# Minibinder mutations against an IS200/IS605 family transposase

The target was an IS200/IS605 family transposase from Chitinophagaceae.

Target sequence: MGHTLNKSWIHVVWSTKKRQPFILPEIERYLYSELARLFEDQGCQLLALNGMPDHIHALIGPRLDRAVSDTMHRVKGASAHWMNRQSVPGGPFAWQTGYAVISVSHDIVRRVVGYIEHQKEHHQKIVFAQEWAQYEALGATWP

Starting binder sequence: GFEEFVEQFRNAVENYSAEEAYDIGIILLLQYLEEEGIEVEDEKLYEEFFEAFREAKKNGEDPEEFLRDFLKKQ

The two are predicted to dock like this:
């Protein structure tokens, strides 16, 4: 039996304050580049990063000697500061408090990467943005 | 297992937008199906989950009941 350590991956999701669509096309790739740099500075592996105008999905390999909460605090704080130094419409920019964390087993990591990297295409195929906006406008949430 | 899937999915639908909860749900579903050894083509799975998720949310269906009903079809 070898000494192979099974690697766990962390899917993190977080949103803009009040889910405002601050992440517009002209800033998106620069923000994604900054987020990637910030995760790297925290010593995290970044396997996938994508999102919509109001939220981010990232698949990371966290550092074993640092809490995920510390990493997210630093990345969210620094990226919000960075965004506010850009002349973004509708500012000031802020992230919503909190984030989702889902453990992803090594066995499905490629499928999860594929899903995240094509997130916008999946949503476009089925007219997601229009239908979801309608649901949110009506205040529909599950009980 | 299934209980963990339901717990995480319920948290997603309660605390995030429908769009976010759908994406989270897909990732949870992929993990659950892999654990159970159930093979499904990814693109077909995404489309079927979307249609079921949309209808369940429209009708206010309980997340656990929705997941049970969806998984029976797989």
């Amino acid at each position: 039996m070898g000494h192979t350590l099974n690697k766990s991956w962390i899917h993190v999701v977080w949103s803009t304050k009040k889910r405002q669509p601050f992440i517009l096309p002209e800033i998106e790739r620069y923000l994604y580049s900054e987020l990637a740099r910030l995760f790297e500075d925290q010593g995290c592996q970044l396997l996938a990063l994508n999102g919509m105008p109001d939220h981010i999905h990232a698949l990371i390999g966290p550092r074993l000697d640092r809490a995920v909460s510390d990493t997210m605090h630093r990345v969210k704080g620094a990226s919000a500061h960075w965004m506010n130094r850009q002349s973004v419409p509708g500012g000031p920019f802020a992230w919503q408090t909190g984030y989702a964390v889902i453990s992803v087993s090594h066995d499905i990591v490629r499928r999860v990467v594929g899903y995240i990297e094509h997130q916008k295409e999946h949503h476009q195929k089925i007219v997601f943005a229009q239908e979801w906006a309608q649901y949110e406008a009506l205040g529909a949430t599950w009980p | 297992g299934f209980e963990e899937f339901v717990e995480q999915f319920r948290n997603a639908v309660e605390n995030y937008s429908a769009e976010e909860a759908y994406d989270i749900g897909i990732i949870l579903l992929l993990q659950y199906l892999e654990e159970e050894g159930i093979e499904v083509e990814d693109e077909k799975l995404y489309e079927e989950f979307f249609e079921a998720f949309r209808e369940a949310k429209k009708n206010g269906e309980d997340p656990e009941e929705f997941l049970r009903d969806f998984l029976k079809k797989q």

All structures and binding effects here were computed rather than measured, and may be mistaken.

## Round 1: I26M and K57R

Introducing I26M and K57R gave essentially no shift in predicted binding. On binder helix 2, M26 lay against target Y115, as isoleucine had. On helix 3, R57 kept the lysine's contact with target W142 but not with W132. Binder E20 also lost its hydrogen bond to target S15, and binder L30 left target R111. These conservative swaps seemed tolerated together, but the starting design was retained.

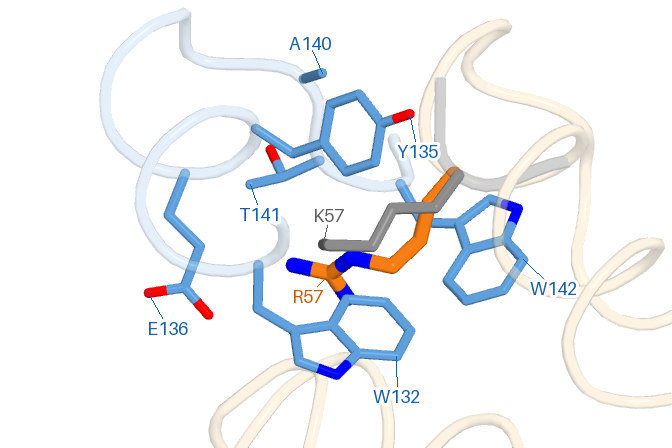
K57R near target W132 and W142, with the old side chain in gray, the new one in orange and target residues in blue. The close-ups each come from a single predicted structure, whose polar contacts are dashed; the text counts only contacts that most of the models share.

## Round 2: Q31E and Y46F

In this model, Q31E with Y46F appeared to leave the binder far worse at binding the target. Q31, on binder helix 2, had hydrogen-bonded to the backbone of target S103 and S105, while Y46, on helix 3, had rested against target Y115 and H122. The variant could not be placed reliably and was dropped. Glutamate cannot donate hydrogen bonds as glutamine does, which may have mattered, but neither mutation was tested alone.

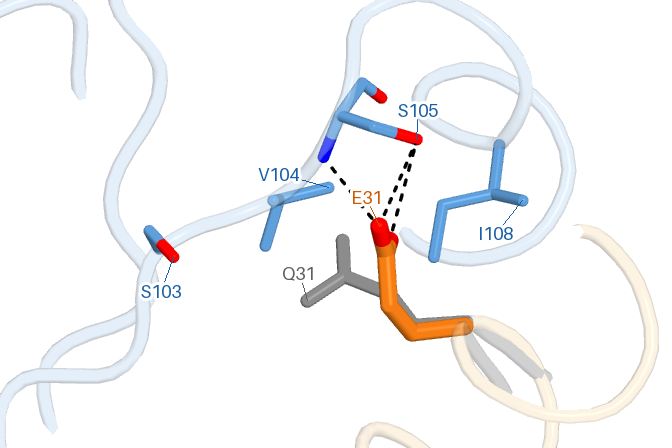
Q31E beside target S103, V104, S105 and I108.

## Round 3: D23P

D23P made the design a stronger predicted binder. On binder helix 2, the aspartate had hydrogen-bonded to target Y115, Q119 and H123. Proline gave up those bonds but stayed against target H57 and Y115. Nearby, binder E19 gained a salt bridge to target R19, and binder E20 settled against target V13 and A100. Burying a carboxylate may have cost more than its hydrogen bonds repaid, favoring a compact nonpolar ring despite proline's tendency to disturb helices. D23P was carried forward.

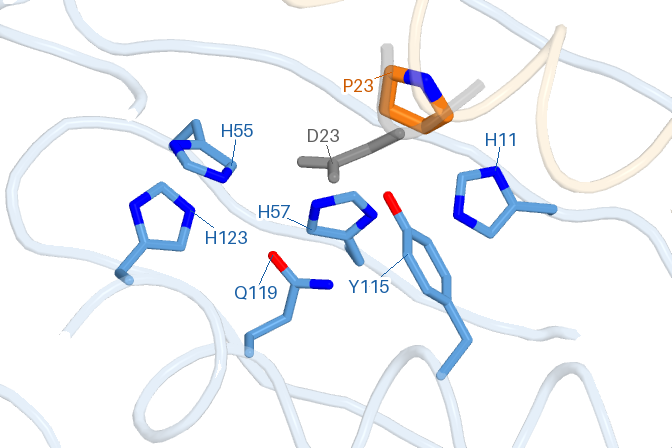
D23P among target H57, Y115, Q119 and H123.

## Round 4: E19R

As far as predicted binding went, E19R was detrimental compared with the best design so far. On binder helix 2, the glutamate's salt bridge to target R19 gave way to positive charges sitting close together. The new arginine did pair with target D54 and E136, but repulsion and the rearranged contacts of binder A18 and Y22 may have outweighed that gain. Glutamate stayed.

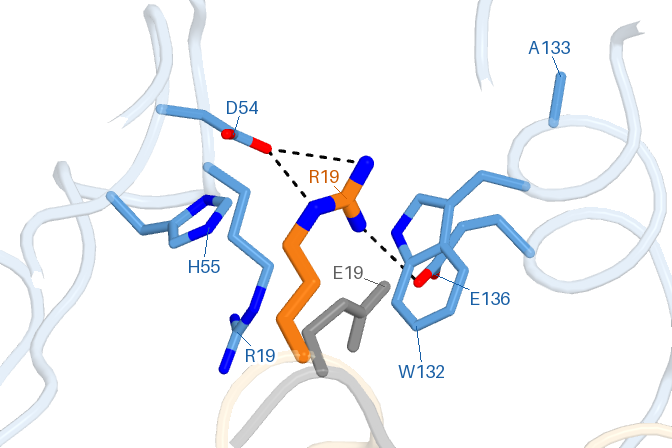
Binder E19R near target R19, D54 and E136.

## Round 5: P23R

Introducing P23R brought a steep decline in predicted binding. Binder P23 had nestled against target H57 and Y115, whereas the arginine variant yielded no dependable complex. A long, charged side chain probably fitted poorly in a spot that suited a small neutral one, and proline was retained.

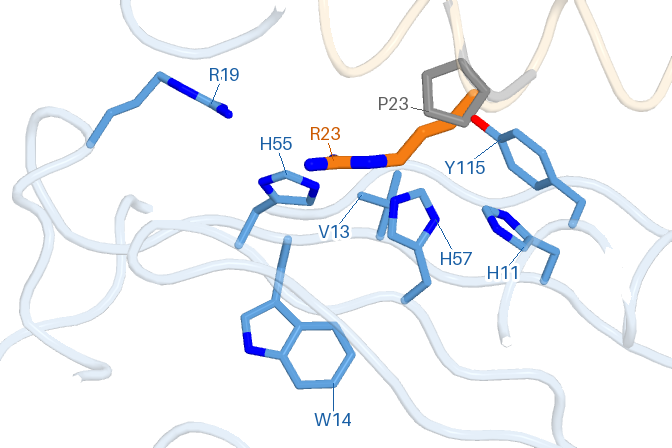
P23R laid onto the earlier design's pose, near target H11, H57 and Y115.

## Round 6: L30D

In this model, L30D appeared to leave the binder much worse at binding the target. L30, on binder helix 2, had leaned on target R111. Although aspartate could in principle pair with that arginine, no trustworthy binding arrangement emerged. Lost nonpolar surface and aspartate's low helix propensity were both plausible causes. The mutation was discarded.

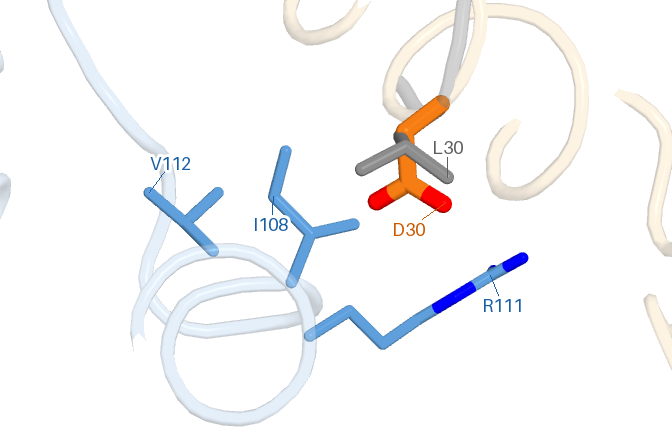
L30D overlaid on the earlier design's pose, with target I108, R111 and V112.

## Round 7: F9V and F53K

F9V with F53K left the design a far weaker binder in the prediction. Binder F9, on helix 1, and F53, on helix 3, had both touched target W142, with F53 also reaching target W132. The variant's position on the target was uncertain. Removing the rings may have disrupted this aromatic cluster or the binder's own core, though the mutations' effects could not be separated. Neither was kept.

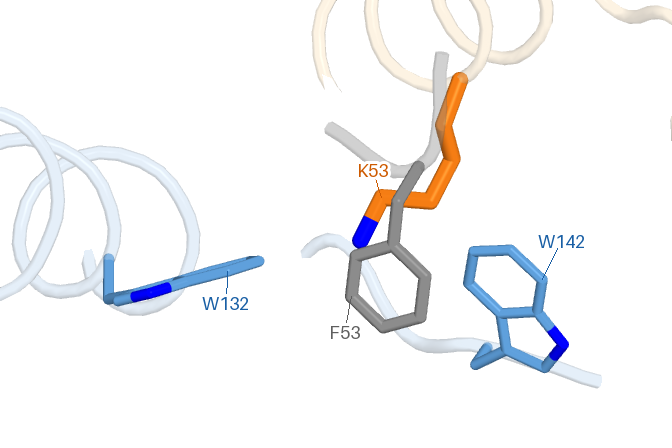
F53K placed on the earlier design's pose, beside target W132 and W142.

## Round 8: D42Q

For modelled binding, D42Q was strongly detrimental. D42, on binder helix 3, had formed a salt bridge with target R111, and glutamine touched that arginine without offering an opposite charge. Binder E47 also lost its salt bridge to target K125, and binder E34 came near the likewise negative target D107. Poorer charge matching was a likely explanation, and aspartate stayed.

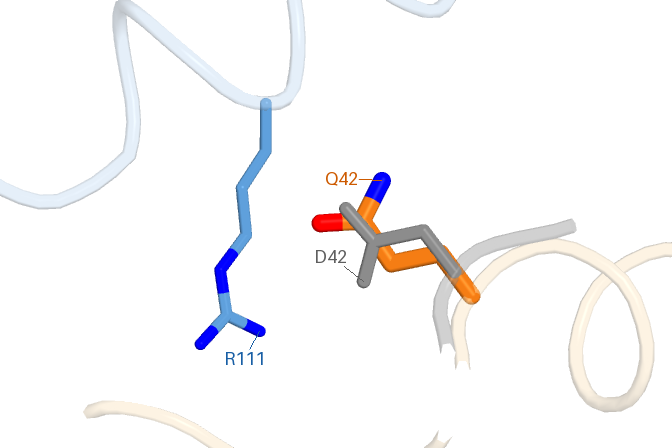
D42Q next to target R111.

## Round 9: F53I

Introducing F53I produced a decline in predicted binding. The binder's phenylalanine had lain against target W132 and W142, but isoleucine only grazed W142. Hydrogen bonds from binder R54 to target Y135 and from binder K57 to the backbone of target A140 also disappeared. Being nonpolar was apparently not enough here without the ring's reach and flat face. F53 was retained.

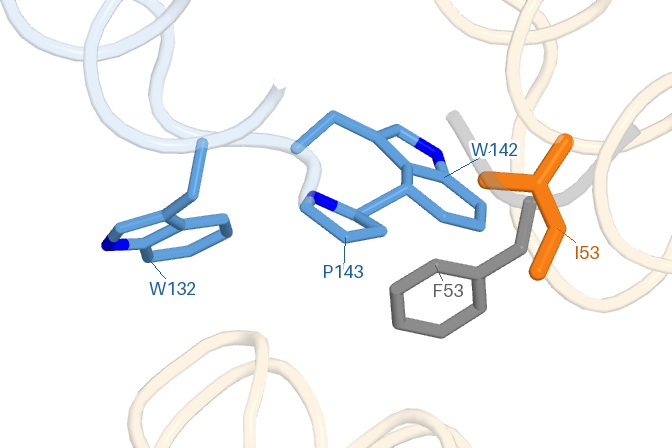
F53I with target W132, W142 and P143.

## Round 10: E19Q and E20I

In this model, E19Q with E20I appeared to make the binder worse at binding the target. Binder Q19 hydrogen-bonded to target R19 and D54 in place of the salt bridge to R19. Its neighbor I20 kept contact with target V13 but not A100. The missing charge, the branched side chain's fit, or both could have been responsible. The pair was set aside.

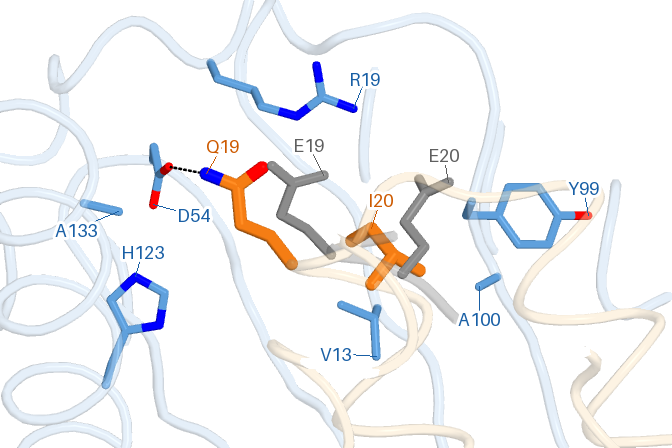
E19Q and E20I near target V13, R19, D54 and A100.

## Round 11: K57L

K57L left a much weaker predicted binder. Binder K57 had run alongside target W132 and W142 and hydrogen-bonded to the backbone of target A140. With leucine, the complex could not be modelled with confidence. Lysine offers a long aliphatic stem with a polar tip, and the shorter, wholly nonpolar leucine probably could not fill both roles. Lysine stayed.

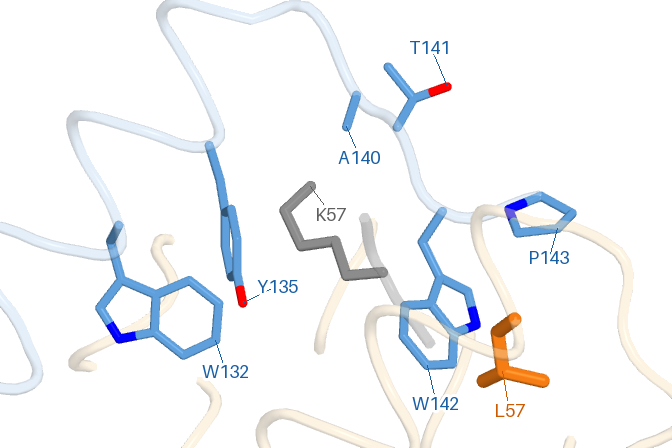
K57L superimposed on the earlier design's pose, near target W132, A140 and W142.

## Round 12: E20M and Y46F

As far as computed binding went, E20M with Y46F was beneficial. Binder M20 kept the contacts with target V13 and A100 and added Y99, suggesting that a flexible nonpolar chain suited this patch. Binder F46 stayed on target Y115 but no longer met H122. The gain came even though binder R54 and K57 lost their hydrogen bonds to the target. Neither mutation could be credited alone, and both entered the best design so far.

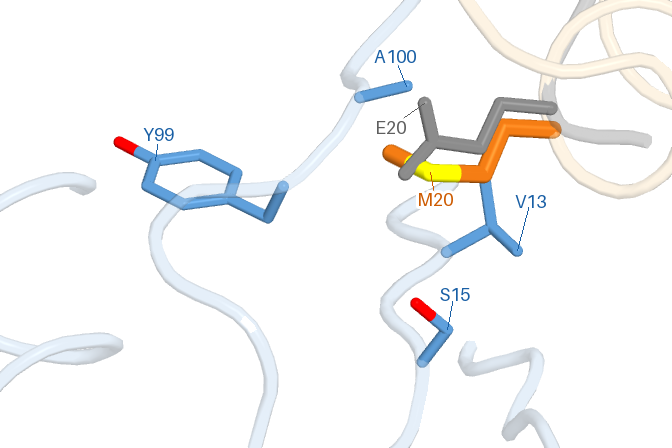
E20M beside target V13, Y99 and A100.

## Round 13: Y16W, E19R and F46I

Introducing Y16W, E19R and F46I led to a large drop in predicted binding. Binder Y16, in a loop, had touched target A100, binder E19 had paired with target R19, and binder F46 had met target Y115. No reliable placement was found for the variant. E19R had already been unfavorable alone and probably contributed, while the roles of the other mutations remained unresolved. None was kept.

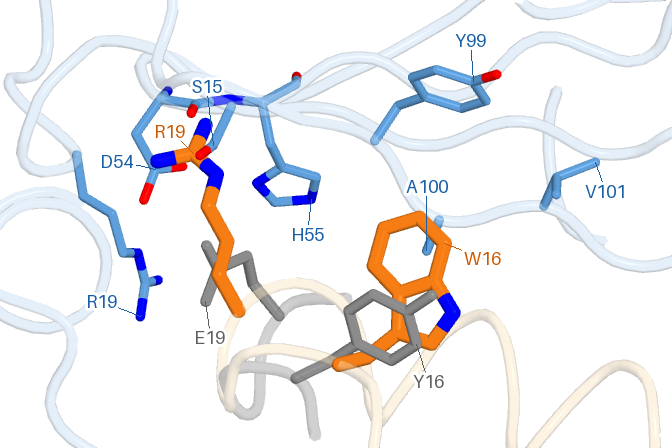
E19R and Y16W laid onto the earlier design's pose, with target R19, D54, Y99 and A100.

## Round 14: L30F

In this model, L30F appeared to leave the binder poorer at binding the target. Where leucine had touched only target R111, phenylalanine also reached I108, V112 and Y115. The backbone of binder V40 gained a hydrogen bond to target R111, and binder E43 paired with target K125, but binder E34 lost its salt bridge to R111. The bulkier ring may have disturbed the arrangement around that arginine enough to outweigh the added contact. Leucine was retained.

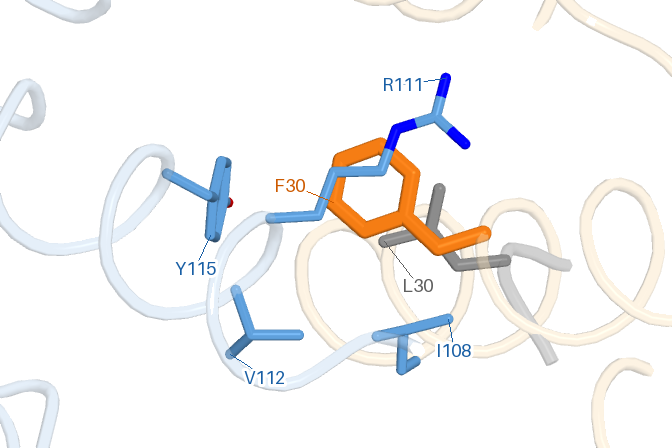
L30F among target I108, R111, V112 and Y115.

## Round 15: Q8R, Y22F and I27V

Q8R, Y22F and I27V together made a stronger predicted binder. On binder helix 1, R8 brushed target I102, where glutamine had made no lasting contact. On helix 2, F22 stayed against target Y115, and V27 kept the isoleucine's contacts with target H11, I102, V104 and V112. Binder P23 newly reached target V13, and binder F46 reached target H122. Slightly smaller side chains may have let the helix seat better, though no mutation was isolated. All three were carried forward.

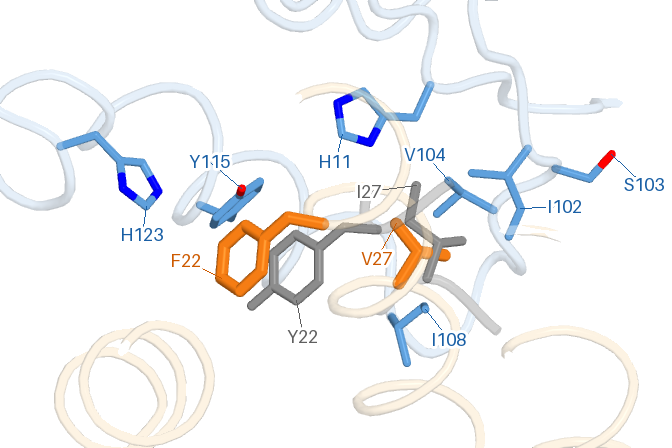
I27V and Y22F with target H11, I102, V104 and Y115.

## Round 16: Y16G, E34A and F46M

For predicted binding, the combination of Y16G, E34A and F46M was highly detrimental. It removed the binder Y16 ring from target A100, the salt bridge between E34 on binder helix 2 and target R111, and the binder F46 ring from target Y115 and H122. Any of these losses could have mattered, and the modelled complex was too uncertain to distinguish them. The set was dropped.

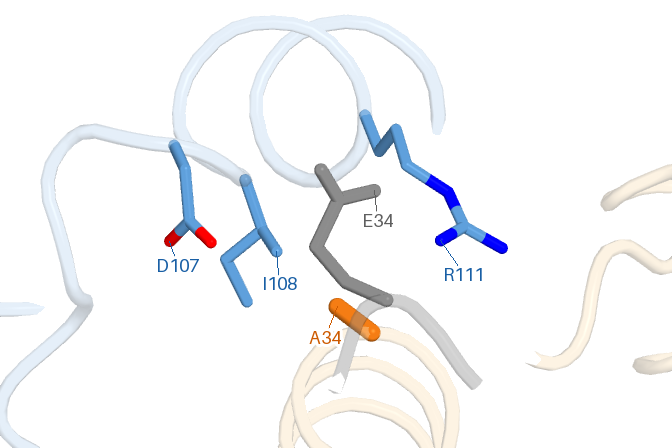
E34A near target D107, I108 and R111.

## Round 17: R10K

Introducing R10K gave no real shift in predicted binding. Neither arginine nor lysine at this position on binder helix 1 made persistent contact with the target, and the swap preserved the charge, which probably explained the indifference. The best design so far kept R10.

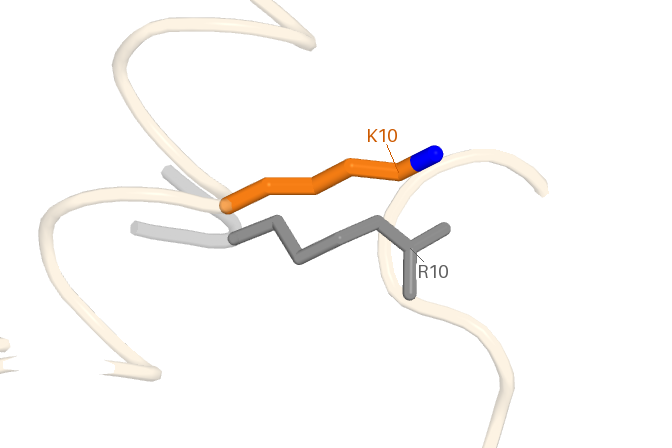
R10K on the binder, with no target residue close enough to be drawn.

## Round 18: V13L

In this model, V13L appeared to leave the binder better at binding the target. Binder V13, on helix 1, had touched target W142. Leucine had no consistent target contact, and binder F9 also lost touch with W142, so the contacts did not explain the gain. A change in the binder's internal packing was one possibility. V13L was carried forward.

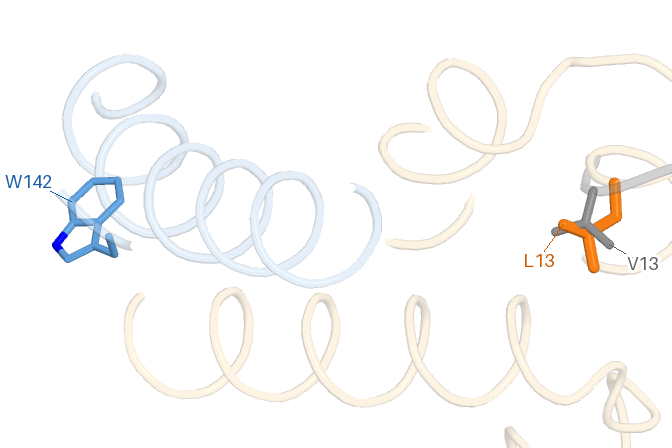
Binder V13L with target W142.

## Round 19: Y16G and P23D

Y16G with P23D left the design a far weaker predicted binder. Binder G16 lost the tyrosine's contact with target A100, while the restored D23 hydrogen-bonded to target H57, Y115, Q119 and H123. The binder shifted, and its E19, M20 and V27 lost their packing against target R19, A100 and V104, respectively. This agreed with the earlier preference for proline over aspartate, although glycine may also have loosened the loop. Neither mutation was kept.

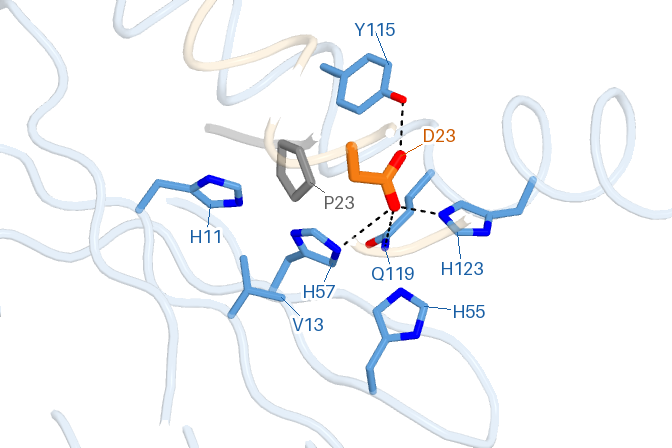
P23D among target H57, Y115, Q119 and H123.

## The final design and what the predictions favored

The best design overall came from round 18 and carried Q8R, V13L, E20M, Y22F, D23P, I27V and Y46F. It was predicted to bind far better than the starting design, with a confidently modelled interface.

Final binder sequence: GFEEFVERFRNALENYSAEMAFPIGIVLLLQYLEEEGIEVEDEKLFEEFFEAFREAKKNGEDPEEFLRDFLKKQ

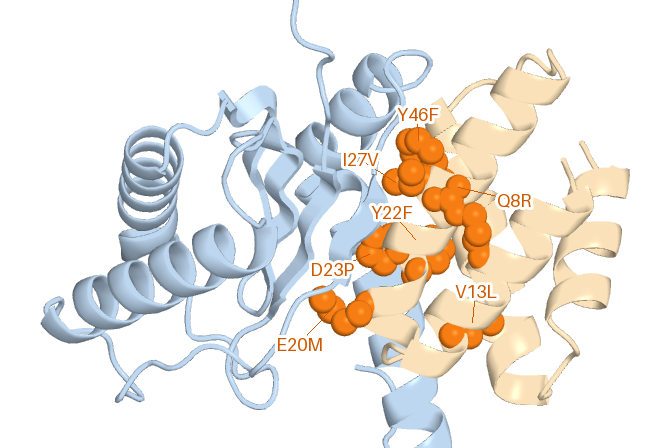
The whole final complex, with the target in pale blue, the binder in pale orange and side chains that differ from the start as orange spheres.

The predictions favored a largely nonpolar face on binder helix 2, built from small and medium side chains. Binder M20 covered target V13, W14 and A100, and the compact P23 sat against target V13 and H57. Binder I24, V27 and L28 gathered around target I102, while binder I26 met target Y115 and binder L30 met target I108 and R111. Aromatic rings flanked this face, with binder Y16, F46 and F50 on target A100, Y115 and I126, respectively.

Around that core, the predictions favored acidic side chains facing the target's basic ones: binder E34 and D42 with target R111, binder E47 with target K125, and binder E19 near target R19. The neutral amide of binder Q31 supplied a hydrogen bond to target S105. Binder F53 and K57 also seemed worth keeping, since F53I and K57L lowered predicted binding, although neither position made a steady contact in the final complex.

The changes to avoid, by these predictions, were a charge at binder position 23, an aspartate or a bulky ring at 30, a positive charge at 19 and loss of the acid at 42. Extra hydrogen bonds or broader contact did not by themselves improve predicted binding, which seemed to depend more on matching each side chain's size and charge to its site.